The target is an ABM domain-containing protein from Actinomycetota: MLAIARFNVALGNAAHFEAELSVALEALSQCAGFVKGEIGQNLDESSLWTLVTHWENVGSYRRALSNNNVKMNAIPLLAQAIDEPGAYEKPYSE

The starting binder is a 122-residue nanobody: EVQLVESGGGLVQPGGSLRLSCAASGFTFRYFDMGWFRQAPGQEREFVALIKRNDGSTDYEDSAKGRFTISRDNAKNTVYLQMNSLKPEDTGVYFCAASFNLPRSASPMTYWGQGTQVTVSS

Computed backbone of the complex, before any changes:
Amino acid sequence: MLAIARFNVALGNAAHFEAELSVALEALSQCAGFVKGEIGQNLDESSLWTLVTHWENVGSYRRALSNNNVKMNAIPLLAQAIDEPGAYEKPYSE
Amino acid sequence: EVQLVESGGGLVQPGGSLRLSCAASGFTFRYFDMGWFRQAPGQEREFVALIKRNDGSTDYEDSAKGRFTISRDNAKNTVYLQMNSLKPEDTGVYFCAASFNLPRSASPMTYWGQGTQVTVSS
Repeated sequence: MLAIARFNVALGNAAHFEAELSVALEALSQCAGFVKGEIGQNLDESSLWTLVTHWENVGSYRRALSNNNVKMNAIPLLAQAIDEPGAYEKPYSE
Repeated sequence: EVQLVESGGGLVQPGGSLRLSCAASGFTFRYFDMGWFRQAPGQEREFVALIKRNDGSTDYEDSAKGRFTISRDNAKNTVYLQMNSLKPEDTGVYFCAASFNLPRSASPMTYWGQGTQVTVSS
């Protein structure tokens, strides 16, 4: 399972935003079922950023969203994301 | 722990009104989309209404337009469904729903309440 959040970030805010992303990713990384996380800045549109996190399953990701540390340190950032569906699972396969 | 607790269901005559409430806890309410779904016996959960976290914009299933109003109170962590001009086809269990991005269909990402029964009959 993976969660993708994309952000429109004004260039003057990039350093502050990157610091917020790092705090958010750290909070998420402490949750049970977290696998890995990656931060990216778009190569064609530098105001476009992404946070990609990998989770063992949907349940672990859902529990992370209600974790107290995540609510304090990650949810305010994630709420700034572009309003789009961000939760993905492996397509039909065995 | 996420909890959604519905109230305000009951028995009402056709043309009557009910107001449903859903008290939410265990998540940061103002950052989540909220909604209502209903389920008649032997049927799948059907979308009724949603209200977005950011701008408070709303969406309704076709038969609810003009009759139902969804609203939220972020200070009370509560979402409401005002149901007017109720019809027998509105009968079912009404579920409060919460998600970071709430779709019109049931989703594995959606948190559900226990449901409250609404019965519309003469």

The site has a helical part, including target Val58, Tyr61, Arg62, Leu65, Ile75 and Ala79, and a loop carrying the acidic Asp83 and Glu84. Numbering runs sequentially along each chain, with no antibody scheme. All structures and outcomes here are computer predictions, and none has been measured. Each mutant is compared with the parent, the best nanobody so far.

## Y111Q

Q: Binder Tyr111, in CDR3, rests against target Arg62 and hydrogen-bonds to its backbone. What happens with glutamine?

A: The mutation is predicted to be advantageous, and this mutant becomes the parent. Gln111 still touches Arg62 but lacks the hydrogen bond, and binder Thr110 loses its own bond to that arginine. Meanwhile, binder Met109 gains contact with target Val58, so a better seating of the loop may outweigh the lost bonds.

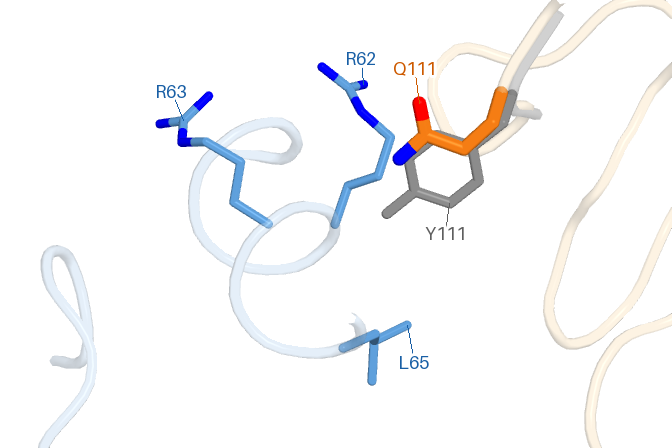
Y111Q beside target Arg62, Arg63 and Leu65, with the old side chain in gray, the new one in orange and target residues in blue. Here and below, any dashes link polar atoms that lie close in one sampled model; the text follows the consensus of the predictions, so the two can differ.

## M109A

Q: Met109 in CDR3 lies against target Val58, Tyr61, Arg62 and Ala87. How does alanine fare there?

A: It comes out far behind in the prediction, and the model finds no reliable placement for the nanobody. A lone methyl group probably leaves empty much of the space that methionine fills.

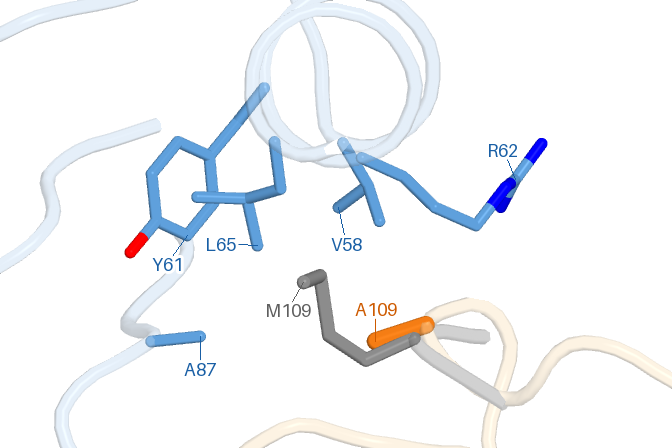
M109A laid onto the parent's pose, among target Val58, Tyr61, Arg62 and Ala87.

## Y31F

Q: Tyr31 in CDR1 sits on target Ile75, Pro76 and Ala79. What does removing its hydroxyl with Y31F do?

A: The change is predicted to be tolerated, with no clear gain, so the parent stays. Phe31 touches the same residues, suggesting that the ring does the work on this nonpolar patch.

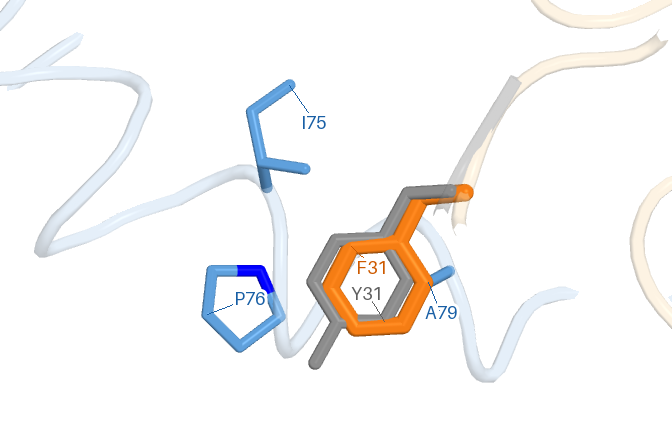
Y31F beside target Ile75, Pro76 and Ala79.

## P108A

Q: The backbone of Pro108 in CDR3 hydrogen-bonds to target Arg62. What if this proline becomes alanine?

A: P108A is predicted to be very damaging, leaving no convincing complex. Alanine has the same backbone carbonyl to offer, so the likely loss is proline's rigidity, which may hold the loop in shape.

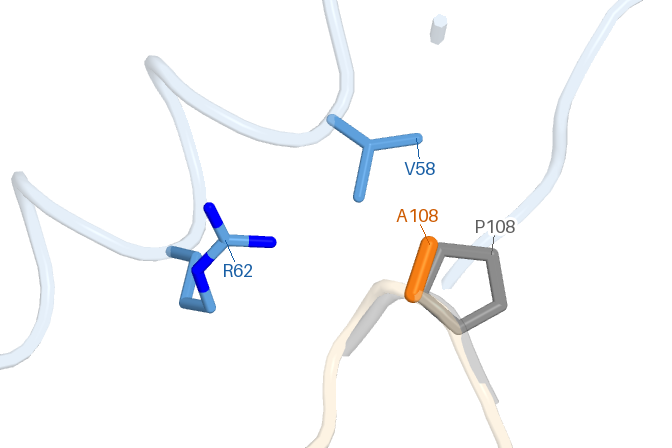
P108A laid onto the parent's pose, near target Val58 and Arg62.

## M109T

Q: How does threonine do in place of binder Met109, against target Val58, Tyr61, Arg62 and Ala87?

A: The prediction puts it behind the parent. Thr109 keeps only Tyr61, although binder Pro108 picks up Val58. A short, polar side chain seems unable to span the patch as long, flexible methionine does.

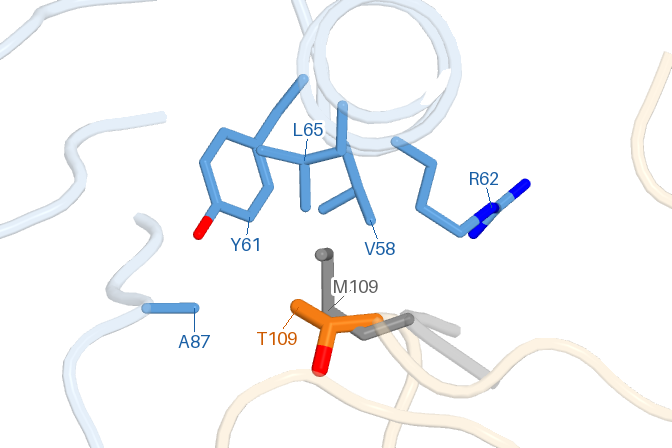
M109T among target Val58, Tyr61, Arg62 and Ala87.

## G26L

Q: Gly26 in CDR1 just grazes target Ser66 and Lys71. What comes of putting leucine there?

A: This mutation is predicted to be damaging. Leu26 meets target Lys71, as do binder Phe27 and Thr28, and Phe27 also reaches target Met72. The added contacts do not explain the result. One possibility is that the loop prefers a backbone shape that glycine adopts more easily.

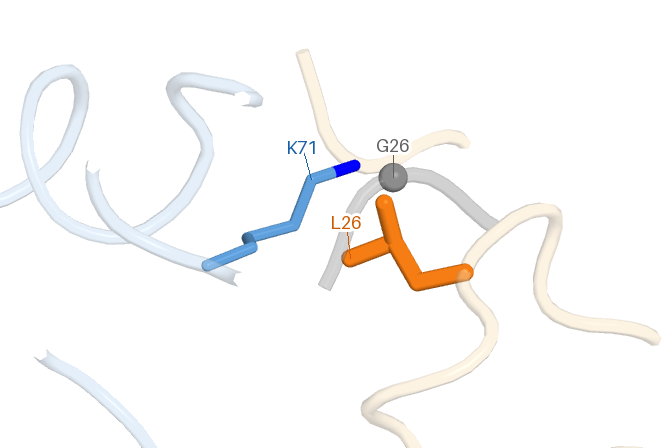
G26L near target Lys71, with the parent laid onto the mutant's pose.

## K52N

Q: Lys52 in CDR2 forms a salt bridge with target Asp83. What is the effect of asparagine?

A: The mutant falls far behind in the prediction and cannot be placed with confidence. Asparagine is shorter and neutral, so it presumably gives up both the reach and the charge that suit this acidic loop.

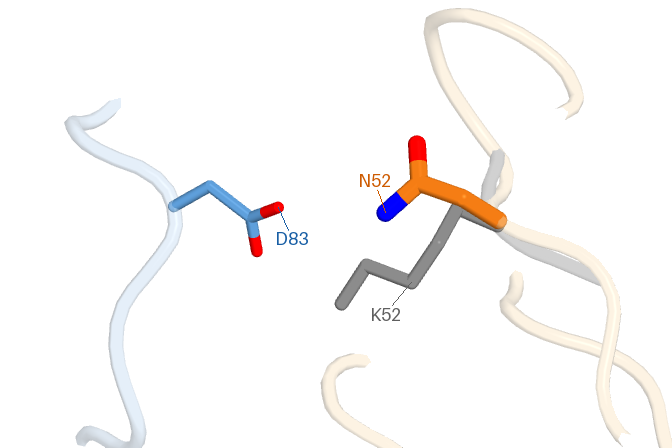
K52N laid onto the parent's pose, beside target Asp83.

## F32M

Q: Phe32 in CDR1 makes only glancing contact with target Leu65. What happens when methionine takes its place?

A: F32M comes out behind in the prediction. Met32 has no consistent contact with the target, but losing so faint a touch hardly explains the outcome. The ring may instead help organize the nanobody's own binding loops.

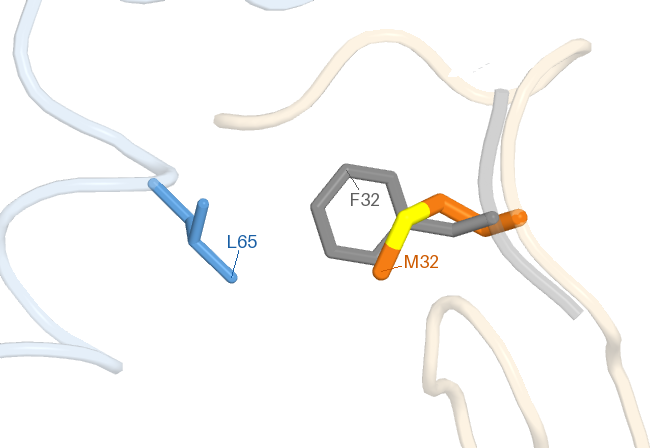
F32M near target Leu65.

## Y31K

Q: Binder Tyr31 covers target Ile75, Pro76 and Ala79. How does lysine compare?

A: Lysine is predicted to be severely damaging, and no dependable binding arrangement emerges. Since phenylalanine is tolerated, the likely trouble is trading a flat ring for a charged chain on a hydrophobic surface.

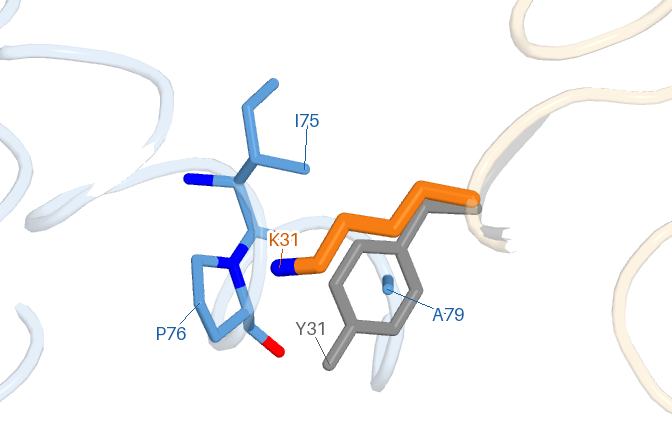
Y31K laid onto the parent's pose, beside target Ile75, Pro76 and Ala79.

## F32V

Q: Binder Phe32 brushes target Leu65. What does valine do at this position?

A: In the prediction it lands far behind the parent, with no trustworthy placement on the target. Valine is short and branches next to the backbone. If the phenylalanine supports the surrounding loops, valine would fill its space even less well than methionine, which fits the order of the two outcomes.

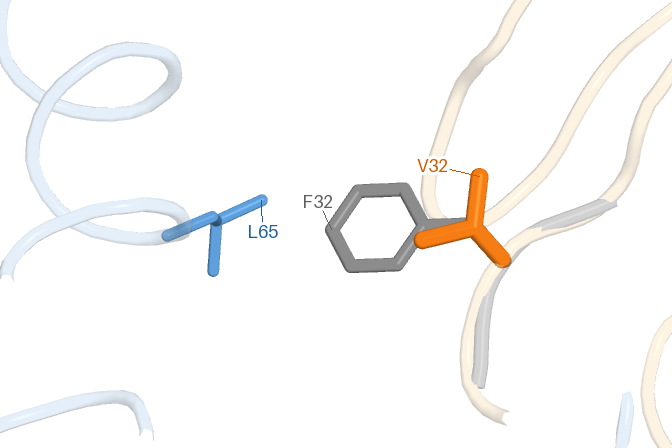
F32V laid onto the parent's pose, near target Leu65.

## T28L

Q: Thr28 in CDR1 lightly touches target Lys71 and Ile75. How does the larger, nonpolar leucine fare?

A: It is predicted to be tolerated, about level with the parent, and is not carried forward. Leu28 rests more fully against both target residues. That extra contact brings no clear benefit, perhaps because it lies at the edge of the interface.

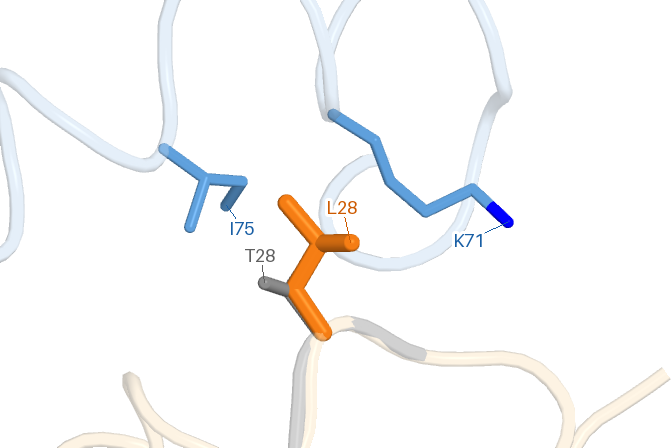
T28L beside target Lys71 and Ile75.

## P108W

Q: Binder Pro108 bonds through its backbone to target Arg62. What follows from a change to tryptophan?

A: The mutation is predicted to be highly damaging, and the model cannot settle on a complex. Both a small replacement and a large one fare badly here, which points to proline's backbone constraint as the likely need. The bulky indole ring may also crowd its neighbors.

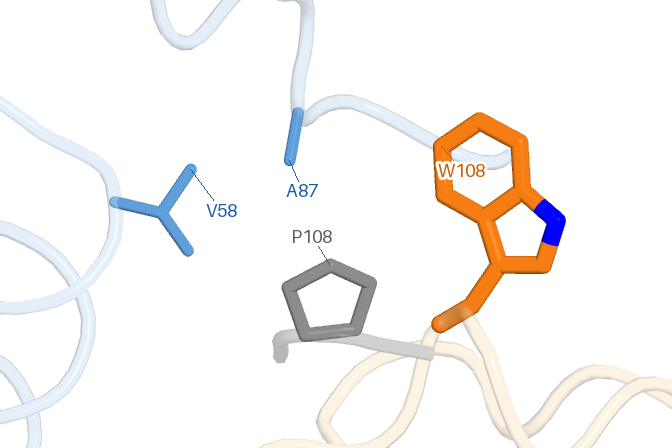
P108W laid onto the parent's pose, near target Val58 and Ala87.

## N101Y

Q: Asn101 in CDR3 hydrogen-bonds to target Asp83. What if it becomes tyrosine?

A: This mutant comes out far ahead in the prediction and becomes the parent, now Y111Q/N101Y. Tyr101 gives up the hydrogen bond and lies along target Asp83, Glu84 and Pro85, while binder Phe100 loses contact with target Ile75. Aromatic rings often sit well against proline and flat stretches of backbone, so broad coverage of this loop is probably worth more than the exposed hydrogen bond.

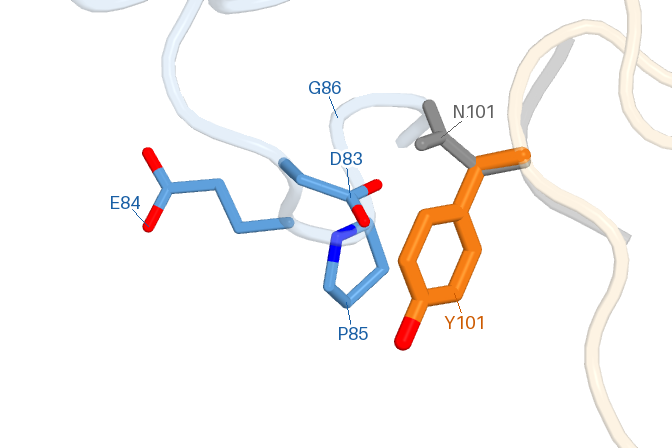
N101Y along target Asp83, Glu84, Pro85 and Gly86.

## T28A

Q: In the new parent, binder Thr28 still skims target Lys71 and Ile75. What is the effect of alanine?

A: The prediction is essentially unchanged, and the parent stays. Ala28 contacts Lys71, and binder Phe32 settles against target Leu65. Threonine's hydroxyl and branching appear to contribute little here.

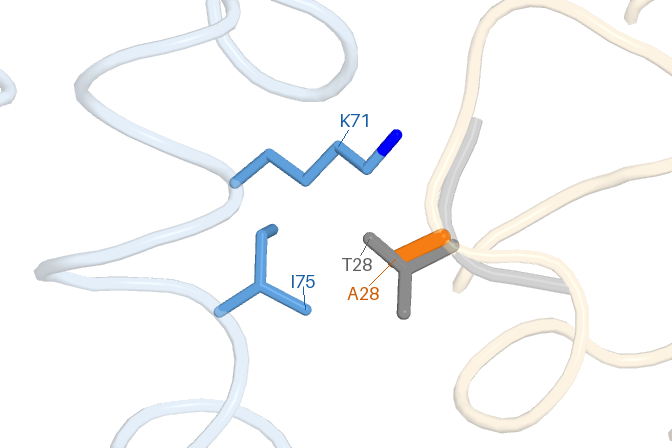
T28A beside target Lys71 and Ile75.

## Y101I

Q: Binder Tyr101 spans target Asp83, Glu84 and Pro85. How does isoleucine compare?

A: Y101I is predicted to be strongly damaging. Ile101 keeps Asp83 and Glu84 but misses Pro85, although binder Phe100 regains target Ile75. Being hydrophobic is apparently not enough: a branched aliphatic chain probably cannot lie along this loop as a flat ring does.

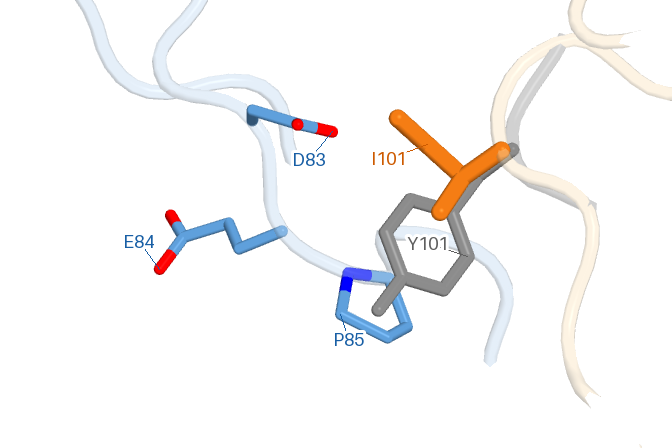
Y101I beside target Asp83, Glu84 and Pro85.

## F100W

Q: Phe100 in CDR3 sits against target Leu78 and Ala79. What happens with tryptophan?

A: Tryptophan is predicted to be advantageous, making Y111Q/N101Y/F100W the parent. Trp100 keeps both contacts and extends to target Leu65 and Ile75. Elsewhere, binder Gln111 gains a hydrogen bond to target Arg62. The larger ring system seems to fill the hydrophobic space among these helical residues more completely.

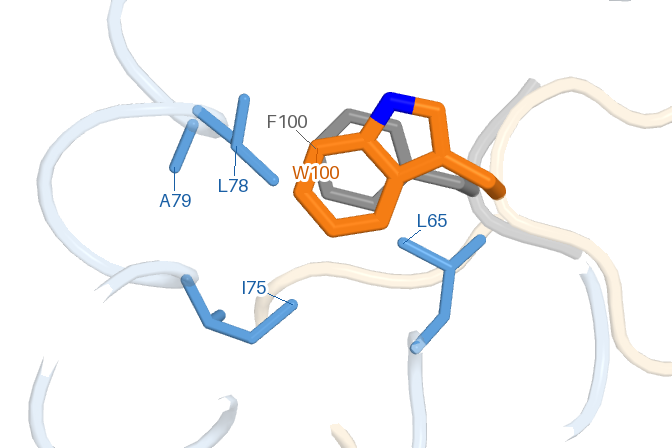
F100W among target Leu65, Ile75, Leu78 and Ala79.

## T28A with Trp100

Q: With Trp100 in place, binder Thr28 remains in faint contact with target Lys71 and Ile75. How does alanine fare in this setting?

A: Once more it is predicted to be tolerated without a clear advantage, so threonine is retained. Ala28 touches Lys71, and binder Phe27 picks up target Ser66. Neutral results with both alanine and leucine suggest that little depends on this side chain.

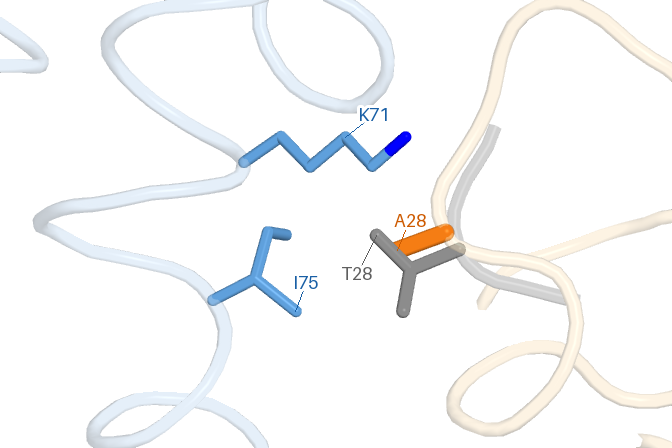
T28A in the Trp100 parent, beside target Lys71 and Ile75.

## Y101N

Q: Binder Tyr101 still covers target Asp83, Glu84 and Pro85. What does going back to asparagine do, now that its neighbor is tryptophan?

A: The reversion comes out behind in the prediction. Asn101 restores the hydrogen bond to Asp83 and touches Pro85, but it misses Glu84, and binder Gln111 loses its bond to target Arg62. The tyrosine ring thus appears useful with either neighbor at position 100.

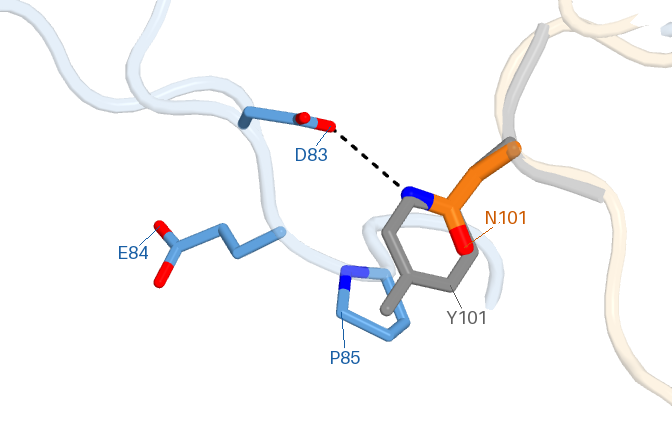
Y101N beside target Asp83, Glu84 and Pro85.

## Y101V

Q: What comes of valine in place of binder Tyr101, along target Asp83, Glu84 and Pro85?

A: Valine is predicted to be very damaging. Val101 touches Glu84 and Pro85 but loses Asp83. Like isoleucine, it offers neither tyrosine's broad face nor asparagine's hydrogen bond, which may be why both cost more than the reversion. Their branching next to the backbone could also strain the loop.

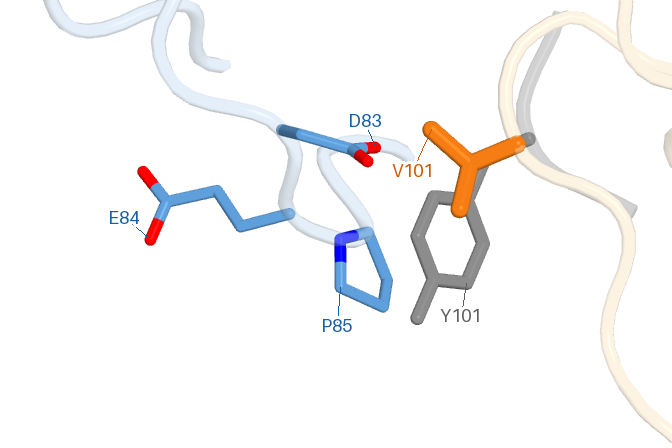
Y101V beside target Asp83, Glu84 and Pro85.

## The resulting nanobody

The best design overall is F100W/N101Y/Y111Q, which comes out far ahead of the start in the prediction and has a confidently modelled interface.

Its sequence is: EVQLVESGGGLVQPGGSLRLSCAASGFTFRYFDMGWFRQAPGQEREFVALIKRNDGSTDYEDSAKGRFTISRDNAKNTVYLQMNSLKPEDTGVYFCAASWYLPRSASPMTQWGQGTQVTVSS

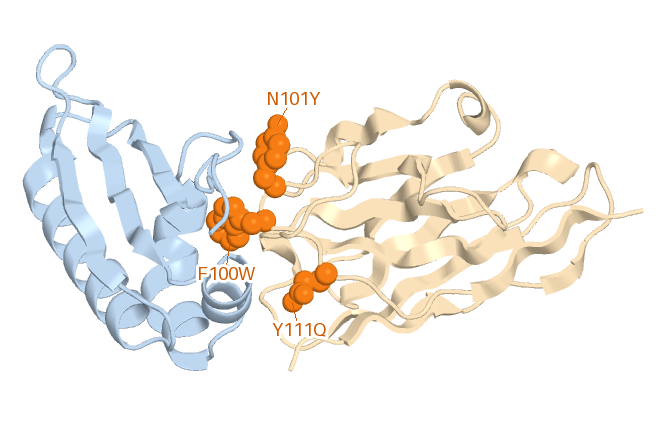
The whole final complex, with the target in pale blue, the binder in pale orange and the side chains of F100W/N101Y/Y111Q as orange spheres.

## What this target wants from a binder

On the target's helices, the predictions favor large, mostly nonpolar side chains. Binder Trp100 covers target Leu65, Ile75, Leu78 and Ala79, and either tyrosine or phenylalanine at binder position 31 suits target Ile75 and Ala79. Binder Met109 appears to need its length to span target Val58, Tyr61, Arg62 and Ala87. That same arginine forms hydrogen bonds with the backbone of binder Pro108 and with binder Gln111, which is favored over tyrosine.

On the target's acidic loop, the predictions favor a positive charge and a flat ring: binder Lys52 pairs with target Asp83, and binder Tyr101 lies along target Asp83, Glu84 and Pro85.

The changes to avoid in the binder are short side chains at 109, lysine at 31, asparagine at 52, isoleucine or valine at 101, and replacement of Pro108. The predictions also favor keeping binder Gly26 and Phe32, which scarcely meet the target but may shape the binding loops. Binder position 28 is more forgiving, with threonine, alanine and leucine all faring about the same.